A methionine on a helix marks this site on an Immunity protein 35 domain-containing protein. Leucines and a phenylalanine give the helical region a hydrophobic character, while the adjoining strands and loops carry small residues that leave backbone within reach. The binder is an antibody Fv, numbered sequentially along each chain. All structures and effects on binding described here are computed, not measured.

Target: MLFQDAYEAAQRYLDEHMRSTHKMEIVVASCAEYPGAWVFGYNTRRFLADGDLMATLVGNGPVVVPKDGGAIYLGSSASPIADQLA

Starting design: VH: QVQLQQSGPRLVRPSQTLSLTCAISGDSVSSTLSAWSWIRQSPSRGLEWLGRTLYRSRWLDDYAVSVKSRITVNPDTSRNQFTLQLNSVTPEDTALYYCARMDLDPINPMLAFDYWGQGTLVTVSS VL: QSALTQPASVSGSPGQSITISCTGTSSDIGRFDLVSWYQQHPDKAPKVLLYEVSNRPSGVSSRFSGSKSGNTASLTISGLQAEDQADYHCSSSASSPWQVFGGGTKLTVL

Backbone model:
């Protein structure tokens, strides 16, 4: 699975599960590649661009895109994602 | 490891400017994953957040209402440090001053002060 | 900004559990899960114990737990040990950009 495919899948996941219920603009903030998955961090544009701490999402686990075509899911925010993917 | 090392004078006269420095190792003052704050502690007031700076394509500053007219927090990327400047001090500014980092990682922002300097006791007296 | 209210002191015996309360308003505690707790030993800087009400940073013992009910956050220390004797501070980030602290609680281990 190429990065572009994973990125587009993560964006569709955000459209369906996060953006549809939030009033503030949510953007991808980071990407990390793991042996079995791509992992995307996200938050509001206001938090990321303007430093507006009140605009931040909290408890927002990252979007995990499995390379084998498995279902996209949110990682837990309670531990480092690397530990969850081992 | 992130470490914050404080320096600055321990005695300041009333009406003068208090200046403290916080040197950073293990992180960058311009990291978009961090905000850099000054917090003071006194027996009568407990912990009191004073202000912060953080980088988002430009430097963004926020200050507590109680000191907003007198405070500046300045980043210095060339020395990887940030400073507190508090003007027109009075004996009520006598306190133990800390610098601290707030974690702003977008994946799981802690929004808490996870690294602190060692503290600098500043006495304001004539 | 609103001050957060903590008891001035609490005490407990080794092995017991104790709870420290932190009461604020709906705007700084009740409506948001942005409460943190710090432990401070004498002559030391505060050290974060909990964030987002109940999350423990790496390296913090599971003996420290947190909860929230209404406008009151609570820190619970189970299996109390002599080393737990310290000051404990709560804080809220919900009034960003301002950080609001409680008055602190001195824990004595009997």
């Amino acid at each position: 699975m190429l990065f572009q495919d994973a990125y587009e899948a993560a964006q569709r996941y955000l459209d369906e599960h996060m953006r549809s219920t939030h009033k503030m603009e949510i953007v991808v903030a980071s990407c990390a590649e793991y042996p079995g998955a791509w992992v995307f961090g996200y938050n509001t544009r206001r938090f990321l661009a303007d430093g507006d701490l009140m605009a931040t999402l909290v408890g927002n686990g990252p979007v995990v895109v499995p390379k084998d075509g498995g279902a996209i899911y949110l990682g837990s925010s309670a531990s480092p994602i690397a530990d969850q993917l081992a | 490891q992130v470490q914050l090392q404080q320096s600055g004078p321990r005695l300041v006269r009333p009406s003068q400017t208090l200046s403290l420095t916080c040197a950073i190792s293990g992180d960058s003052v311009s990291s978009t994953l961090s905000a850099w704050s000054w917090i003071r502690q006194s027996p009568s007031r407990g912990l009191e957040w004073l202000g912060r700076t953080l980088y988002r394509s430009r430097w963004l500053d926020d200050y507590a209402v109680s000191v907003k007219s007198r405070i500046t927090v300045n980043p210095d990327t060339s020395r990887n440090q940030f400073t507190l400047q508090l003007n027109s001090v009075t004996p009520e500014d006598t306190a133990l001053y800390y610098c601290a980092r707030m974690d702003l990682d977008p994946i799981n922002p802690m929004l808490a002060f996870d690294y602190w300097g060692q503290g600098t006791l500043v006495t304001v007296s004539s | 900004q609103s001050a957060l209210t903590q008891p001035a002191s609490v005490s407990g015996s080794p092995g017991q559990s104790i709870t420290i309360s932190c009461t604020g308003t709906s705007s700084d505690i009740g409506r948001f899960d942005l409460v943190s707790w710090y432990q401070q030993h004498p002559d030391k800087a505060p050290k974060v114990l909990l964030y987002e009400v109940s999350n423990r940073p790496s390296g913090v013992s599971s003996r420290f737990s947190g909860s929230k009910s209404g406008n009151t956050a609570s820190l619970t220390i189970s299996g109390l040990q002599a080393e737990d004797q310290a000051d404990y501070h709560c804080s809220s980030s919900a009034s960003s950009p301002w950080q609001v602290f409680g008055g602190g609680t001195k824990l004595t281990v009997l």

Each variant is built on the working design, the best so far.

## Variant 1: Across both chains

Heavy-chain R56Y replaces an arginine that hydrogen-bonds to the backbone of target L48 and rests against A49. Heavy-chain I107H replaces an isoleucine lying on target G41 and P62. Light-chain F32M and A94F alter residues that respectively press on and graze target M54.

The combination is predicted to harm binding. No reliable pose emerges, though losing the arginine's hydrogen bond or the isoleucine's nonpolar fit could be responsible.

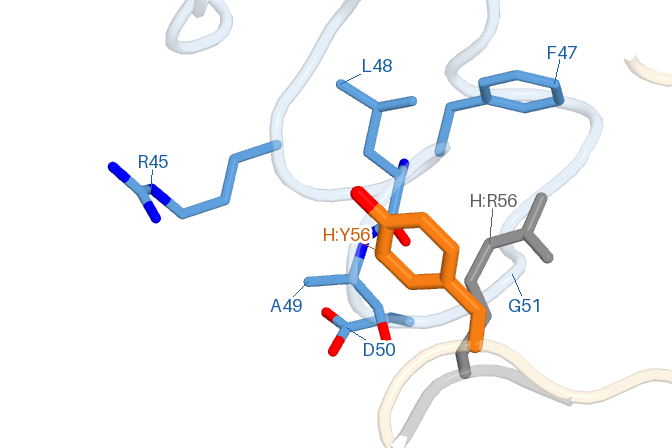
Heavy-chain R56Y, laid onto the earlier pose, with the old side chain gray, the new one orange and target residues including L48 and A49 blue. Dashes in these pictures mark polar contacts in a single prediction; the text goes by what most predictions agree on, which may be fewer bonds.

## Variant 2: The CDR-H3 proline

Heavy-chain P106T replaces a proline that contacts target A29 and L48 while its backbone hydrogen-bonds to target N43 and N60.

With this mutation, the working design is expected to remain the better binder. The new contacts are uncertain, but in this setting the proline ring may help hold the loop in shape.

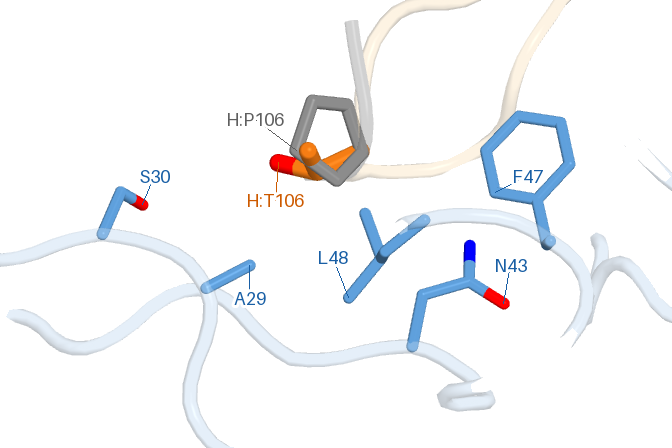
Heavy-chain P106T beside target A29, N43 and L48.

## Variant 3: Light-chain aromatics

Heavy-chain R56L removes the side chain bonded to target L48. Light-chain L34Y enlarges a residue grazing target V58, and light-chain A94F and S95W do likewise near target M54.

The model suggests that affinity falls, and it cannot place the variant reliably. Leucine cannot supply the arginine's hydrogen bond, and the rings may crowd the interface.

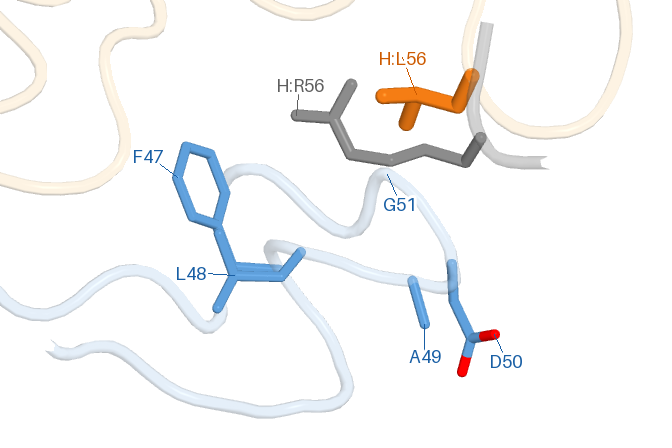
Heavy-chain R56L near target L48, A49 and D50.

## Variant 4: Added hydrophobic bulk

Heavy-chain R52F and L111Y alter marginal contacts, the first with target G51 and L53, the second with T56. Heavy-chain P106L replaces the proline on target A29 and L48, and light-chain S96F a serine on target L53 and M54.

For predicted binding, the set is about neutral, and it is not kept. Without a dependable structure, tolerance cannot be told from offsetting effects.

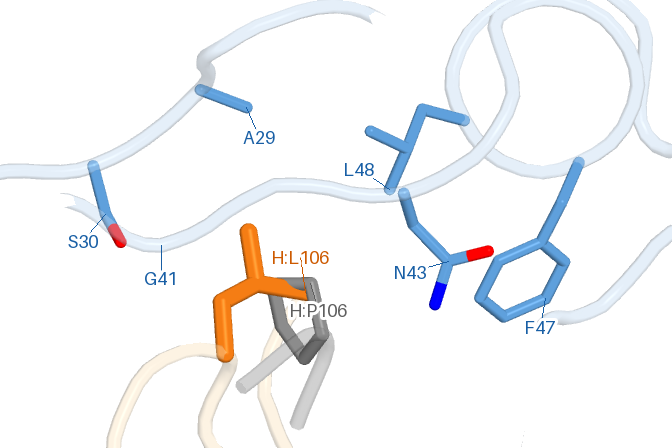
Heavy-chain P106L among target A29, G41 and L48.

## Variant 5: Two charged residues

Heavy-chain R56Y, at the bond to target L48, is paired with light-chain E52Q, which neutralizes a glutamate lying against target V58.

If both go ahead, the working design is predicted to stay in front. The pose is unresolved, but arginine loss is again a plausible cause.

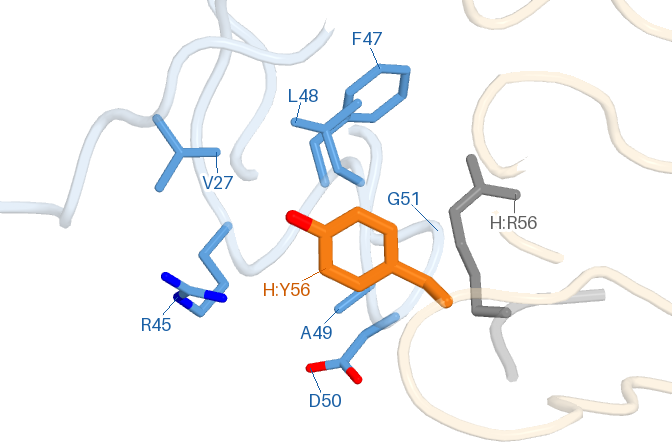
Heavy-chain R56Y near target R45, L48 and A49.

## Variant 6: Around target L48, L53 and V58

Heavy-chain R56L again removes the bond to target L48, while heavy-chain M102F changes a residue brushing target L53. Light-chain L34T and E52S shorten side chains that respectively skim and contact target V58.

Modelled affinity ends up lower, with no trustworthy pose. Reduced packing around target V58 may add to the cost of losing the arginine.

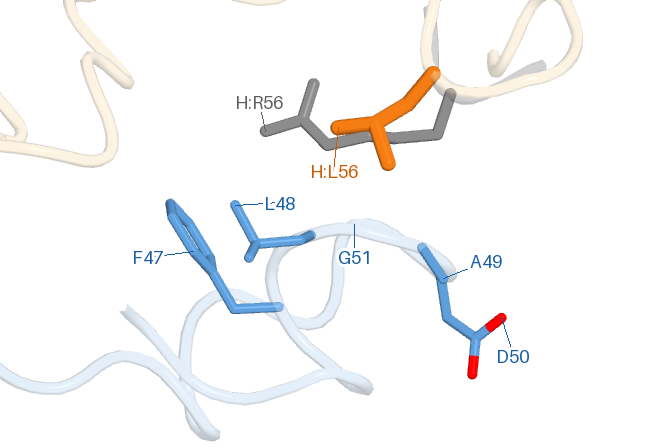
Heavy-chain R56L beside target F47 through G51.

## Variant 7: Aliphatic side chains

Heavy-chain N108L replaces an asparagine that touches target S77 and hydrogen-bonds to its backbone. Light-chain A94V enlarges a residue at the edge of target M54.

The pair is computed to be harmful to binding. Its contacts cannot be assigned, but leucine may suit this polar spot poorly.

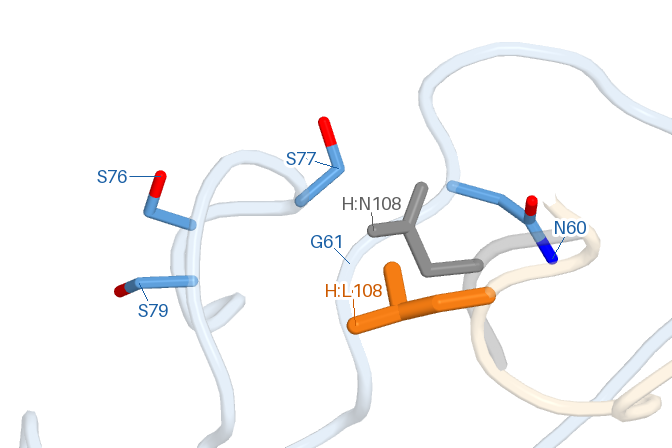
Heavy-chain N108L near target N60, S76 and S77.

## Variant 8: Amide to carboxylate

Heavy-chain N108D gives the residue bonded to target S77 a negative charge with little change in shape.

With this mutation, the working design is predicted to be outperformed, so the aspartate is carried forward. It still touches target S77, but now lies against G59 and hydrogen-bonds to that residue's backbone, while its own backbone bonds to target N60. Light-chain S96 loses contact with target L53. A carboxylate readily accepts hydrogen bonds from backbone NH groups, which probably explains the gain.

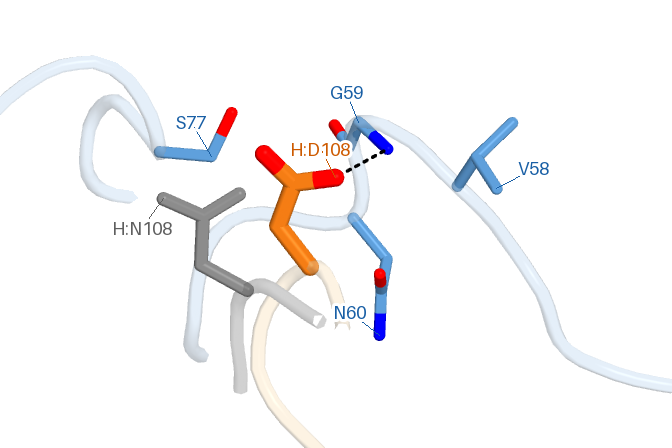
Heavy-chain N108D beside target G59, N60 and S77.

## Variant 9: Carboxylate to amide

Heavy-chain D108N removes the aspartate bonded to target G59 and N60. Light-chain V35I changes a residue without steady target contact.

The model suggests weaker affinity and offers no firm pose. Given variant 8, the reversion is the likelier cause.

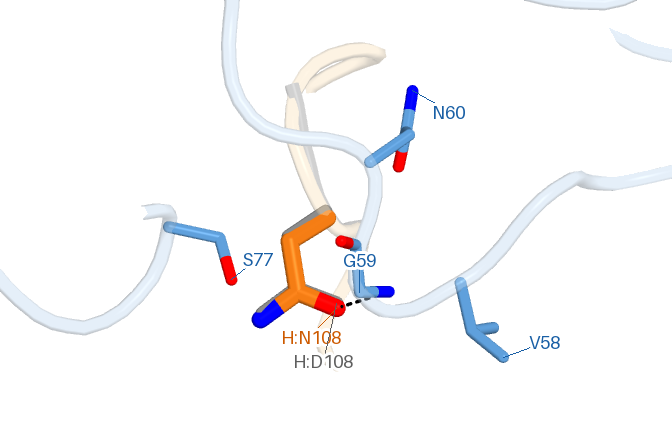
Heavy-chain D108N beside target G59, N60 and S77.

## Variant 10: Threonine near the aspartate

Heavy-chain P106T, now in the aspartate-bearing loop, replaces the proline that contacts target A29 and L48 and bonds to N43 and N60.

The predicted harm to binding is large. No pose is dependable, but loosening the loop might also disturb the nearby aspartate's bonds.

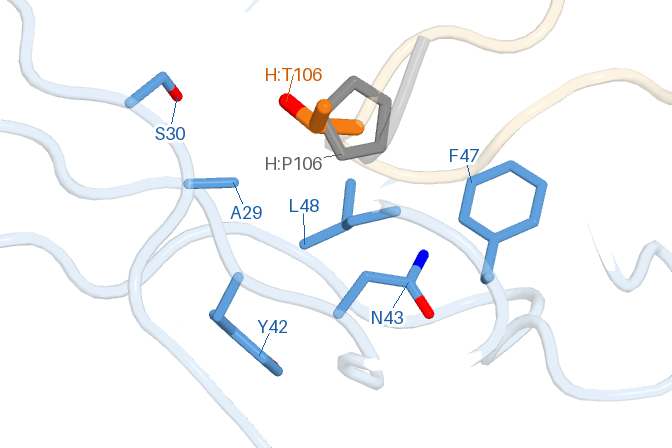
Heavy-chain P106T near target A29, N43 and L48.

## Variant 11: Moving a positive charge

Heavy-chain R52H replaces an arginine now resting on target L53. Heavy-chain L111K replaces a leucine grazing target L53 and T56.

If these are made, the working design is expected to remain the stronger binder. The geometry is uncertain, though histidine may lack the reach, and lysine may be costly to bury.

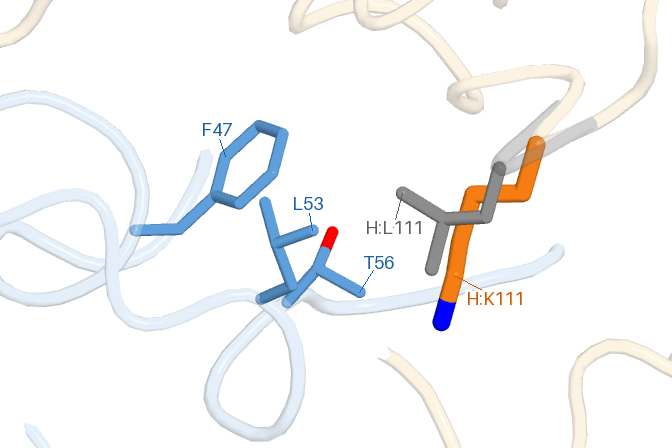
Heavy-chain L111K near target F47, L53 and T56.

## Variant 12: Side-chain shapes

Heavy-chain I107F puts a ring where isoleucine meets target G41 and P62. Heavy-chain L54I alters a faint contact with target G51, and heavy-chain L111I faint ones with target L53 and T56. Light-chain S96N changes a serine on target M54.

Modelled affinity drops sharply, and the binding mode is unclear. Phenylalanine may be too bulky against the strand, but its effect is not isolated.

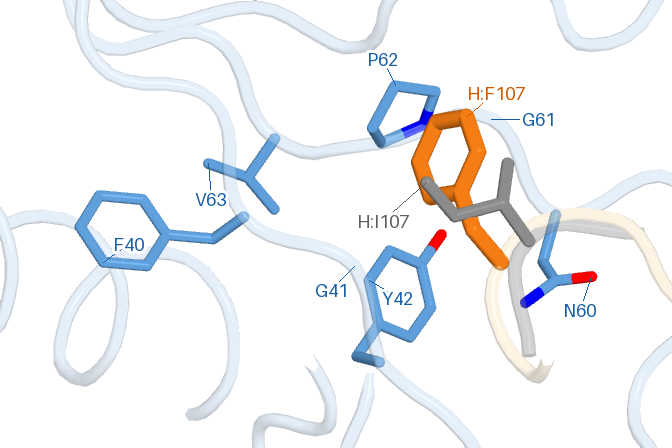
Heavy-chain I107F, laid onto the earlier pose, near target F40, G41 and P62.

## Variant 13: Within CDR-H2

Heavy-chain R56L removes an arginine now bonded to the backbones of target F47 and L48. Heavy-chain L60N changes a leucine skimming target D50 and G51.

Binding is predicted to suffer, with no settled pose. The arginine probably satisfies carbonyls near a helix end, which leucine cannot do.

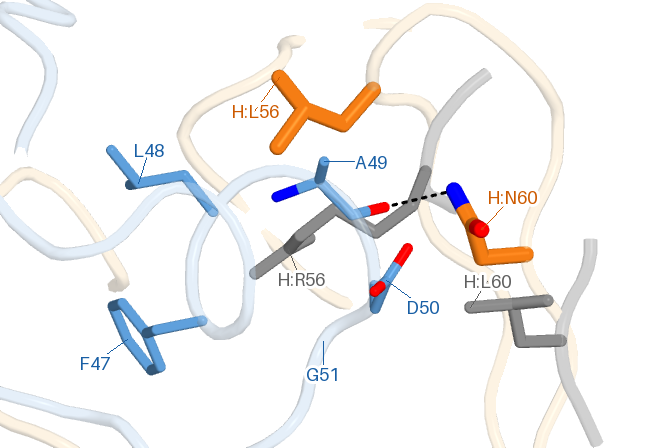
Heavy-chain R56L and L60N beside target F47 through G51.

## Variant 14: CDR-H3 with CDR-L3

Heavy-chain P106T replaces the proline on target A29 and L48. Light-chain S93A and A94S alter residues grazing target M54, and light-chain P97D one without steady target contact.

With these mutations, the working design is predicted to be far outperformed, and all four are kept. The pose shifts. Heavy-chain T106 contacts target A29 and hydrogen-bonds to S30, and light-chain A93 meets target L53, while light-chain S94 and D97 make no lasting contact. Heavy-chain I107 gains target V39 and I81, and heavy-chain L60 gains target D50. Heavy-chain R52 and L104 leave target L53, and heavy-chain R56 loses its bond to target F47.

Since threonine alone is unfavorable, the light-chain mutations may permit a pose that accommodates it. No single mutation can be credited.

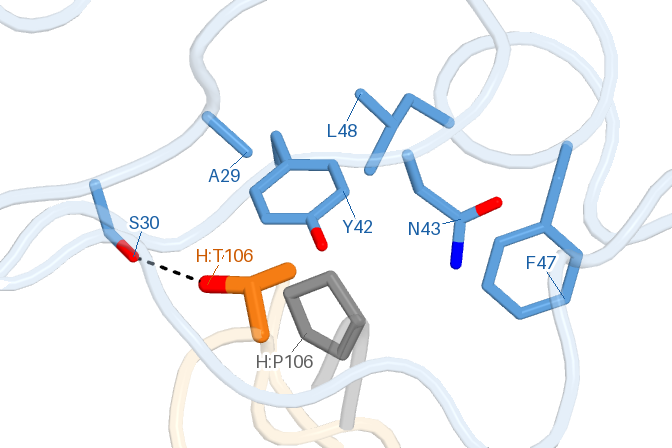
Heavy-chain P106T near target A29, S30 and L48.

## Variant 15: A shift in charge

Heavy-chain D103N neutralizes an aspartate without steady target contact. Light-chain Q99K replaces a glutamine brushing target L53.

The model suggests higher affinity, and both are kept. Light-chain K99 lies against target L53, presumably through its hydrocarbon stem, while heavy-chain N103 still lacks a stable contact. Heavy-chain T106 gains target G41, and heavy-chain L111 gains target T56. The loops may be seated more closely, through either mutation or both.

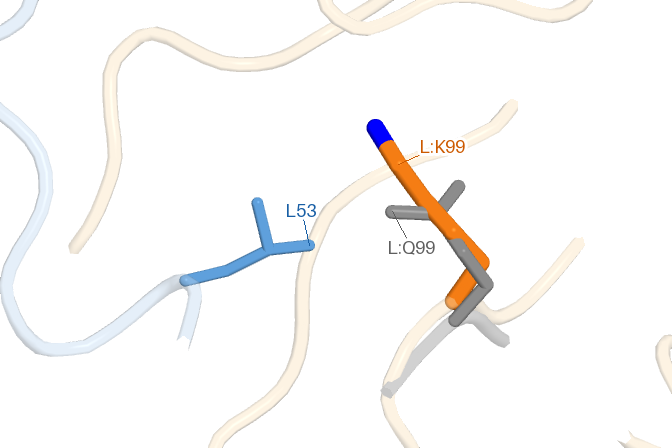
Light-chain Q99K beside target L53.

## What the target wants

Variant 15 is the best design, predicted to bind far better than the start. It carries heavy-chain D103N, P106T and N108D with light-chain S93A, A94S, P97D and Q99K.

Final design: VH: QVQLQQSGPRLVRPSQTLSLTCAISGDSVSSTLSAWSWIRQSPSRGLEWLGRTLYRSRWLDDYAVSVKSRITVNPDTSRNQFTLQLNSVTPEDTALYYCARMNLDTIDPMLAFDYWGQGTLVTVSS VL: QSALTQPASVSGSPGQSITISCTGTSSDIGRFDLVSWYQQHPDKAPKVLLYEVSNRPSGVSSRFSGSKSGNTASLTISGLQAEDQADYHCSSASSSDWKVFGGGTKLTVL

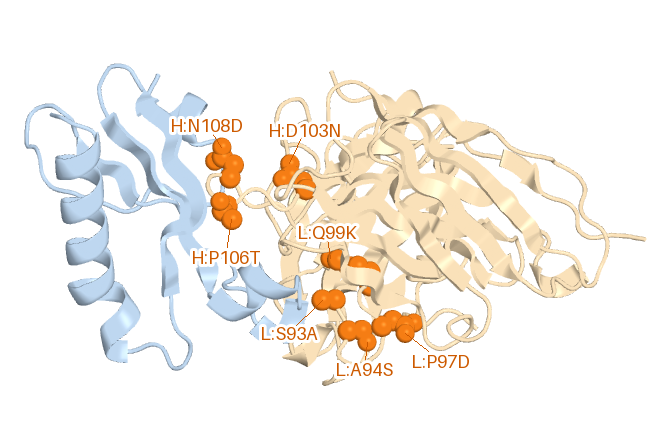
The final complex, with the target pale blue, the binder pale orange and side chains that differ from the start as orange spheres.

The predictions favor polar side chains that reach target backbone. In the confidently modelled final interface, heavy-chain R56 bonds to target L48, and heavy-chain D108, the only gain shown in isolation, now bonds to target I81. Light-chain E52, N55 and W98 bond to target G59, S77 and G51, respectively.

They also favor close nonpolar packing. The branched heavy-chain I107 fits among target S30 to A32, V39, P62 and I81. Light-chain A93, W98 and K99 cover target L53, light-chain R31, F32 and S95 cover target M54, and light-chain L34 meets target V58.

Threonine at heavy-chain 106 is favored only alongside the CDR-L3 mutations. The predictions discourage replacing heavy-chain R56, putting a ring at heavy-chain 107 or making heavy-chain 108 hydrophobic, although each of these warnings rests on variants with several mutations.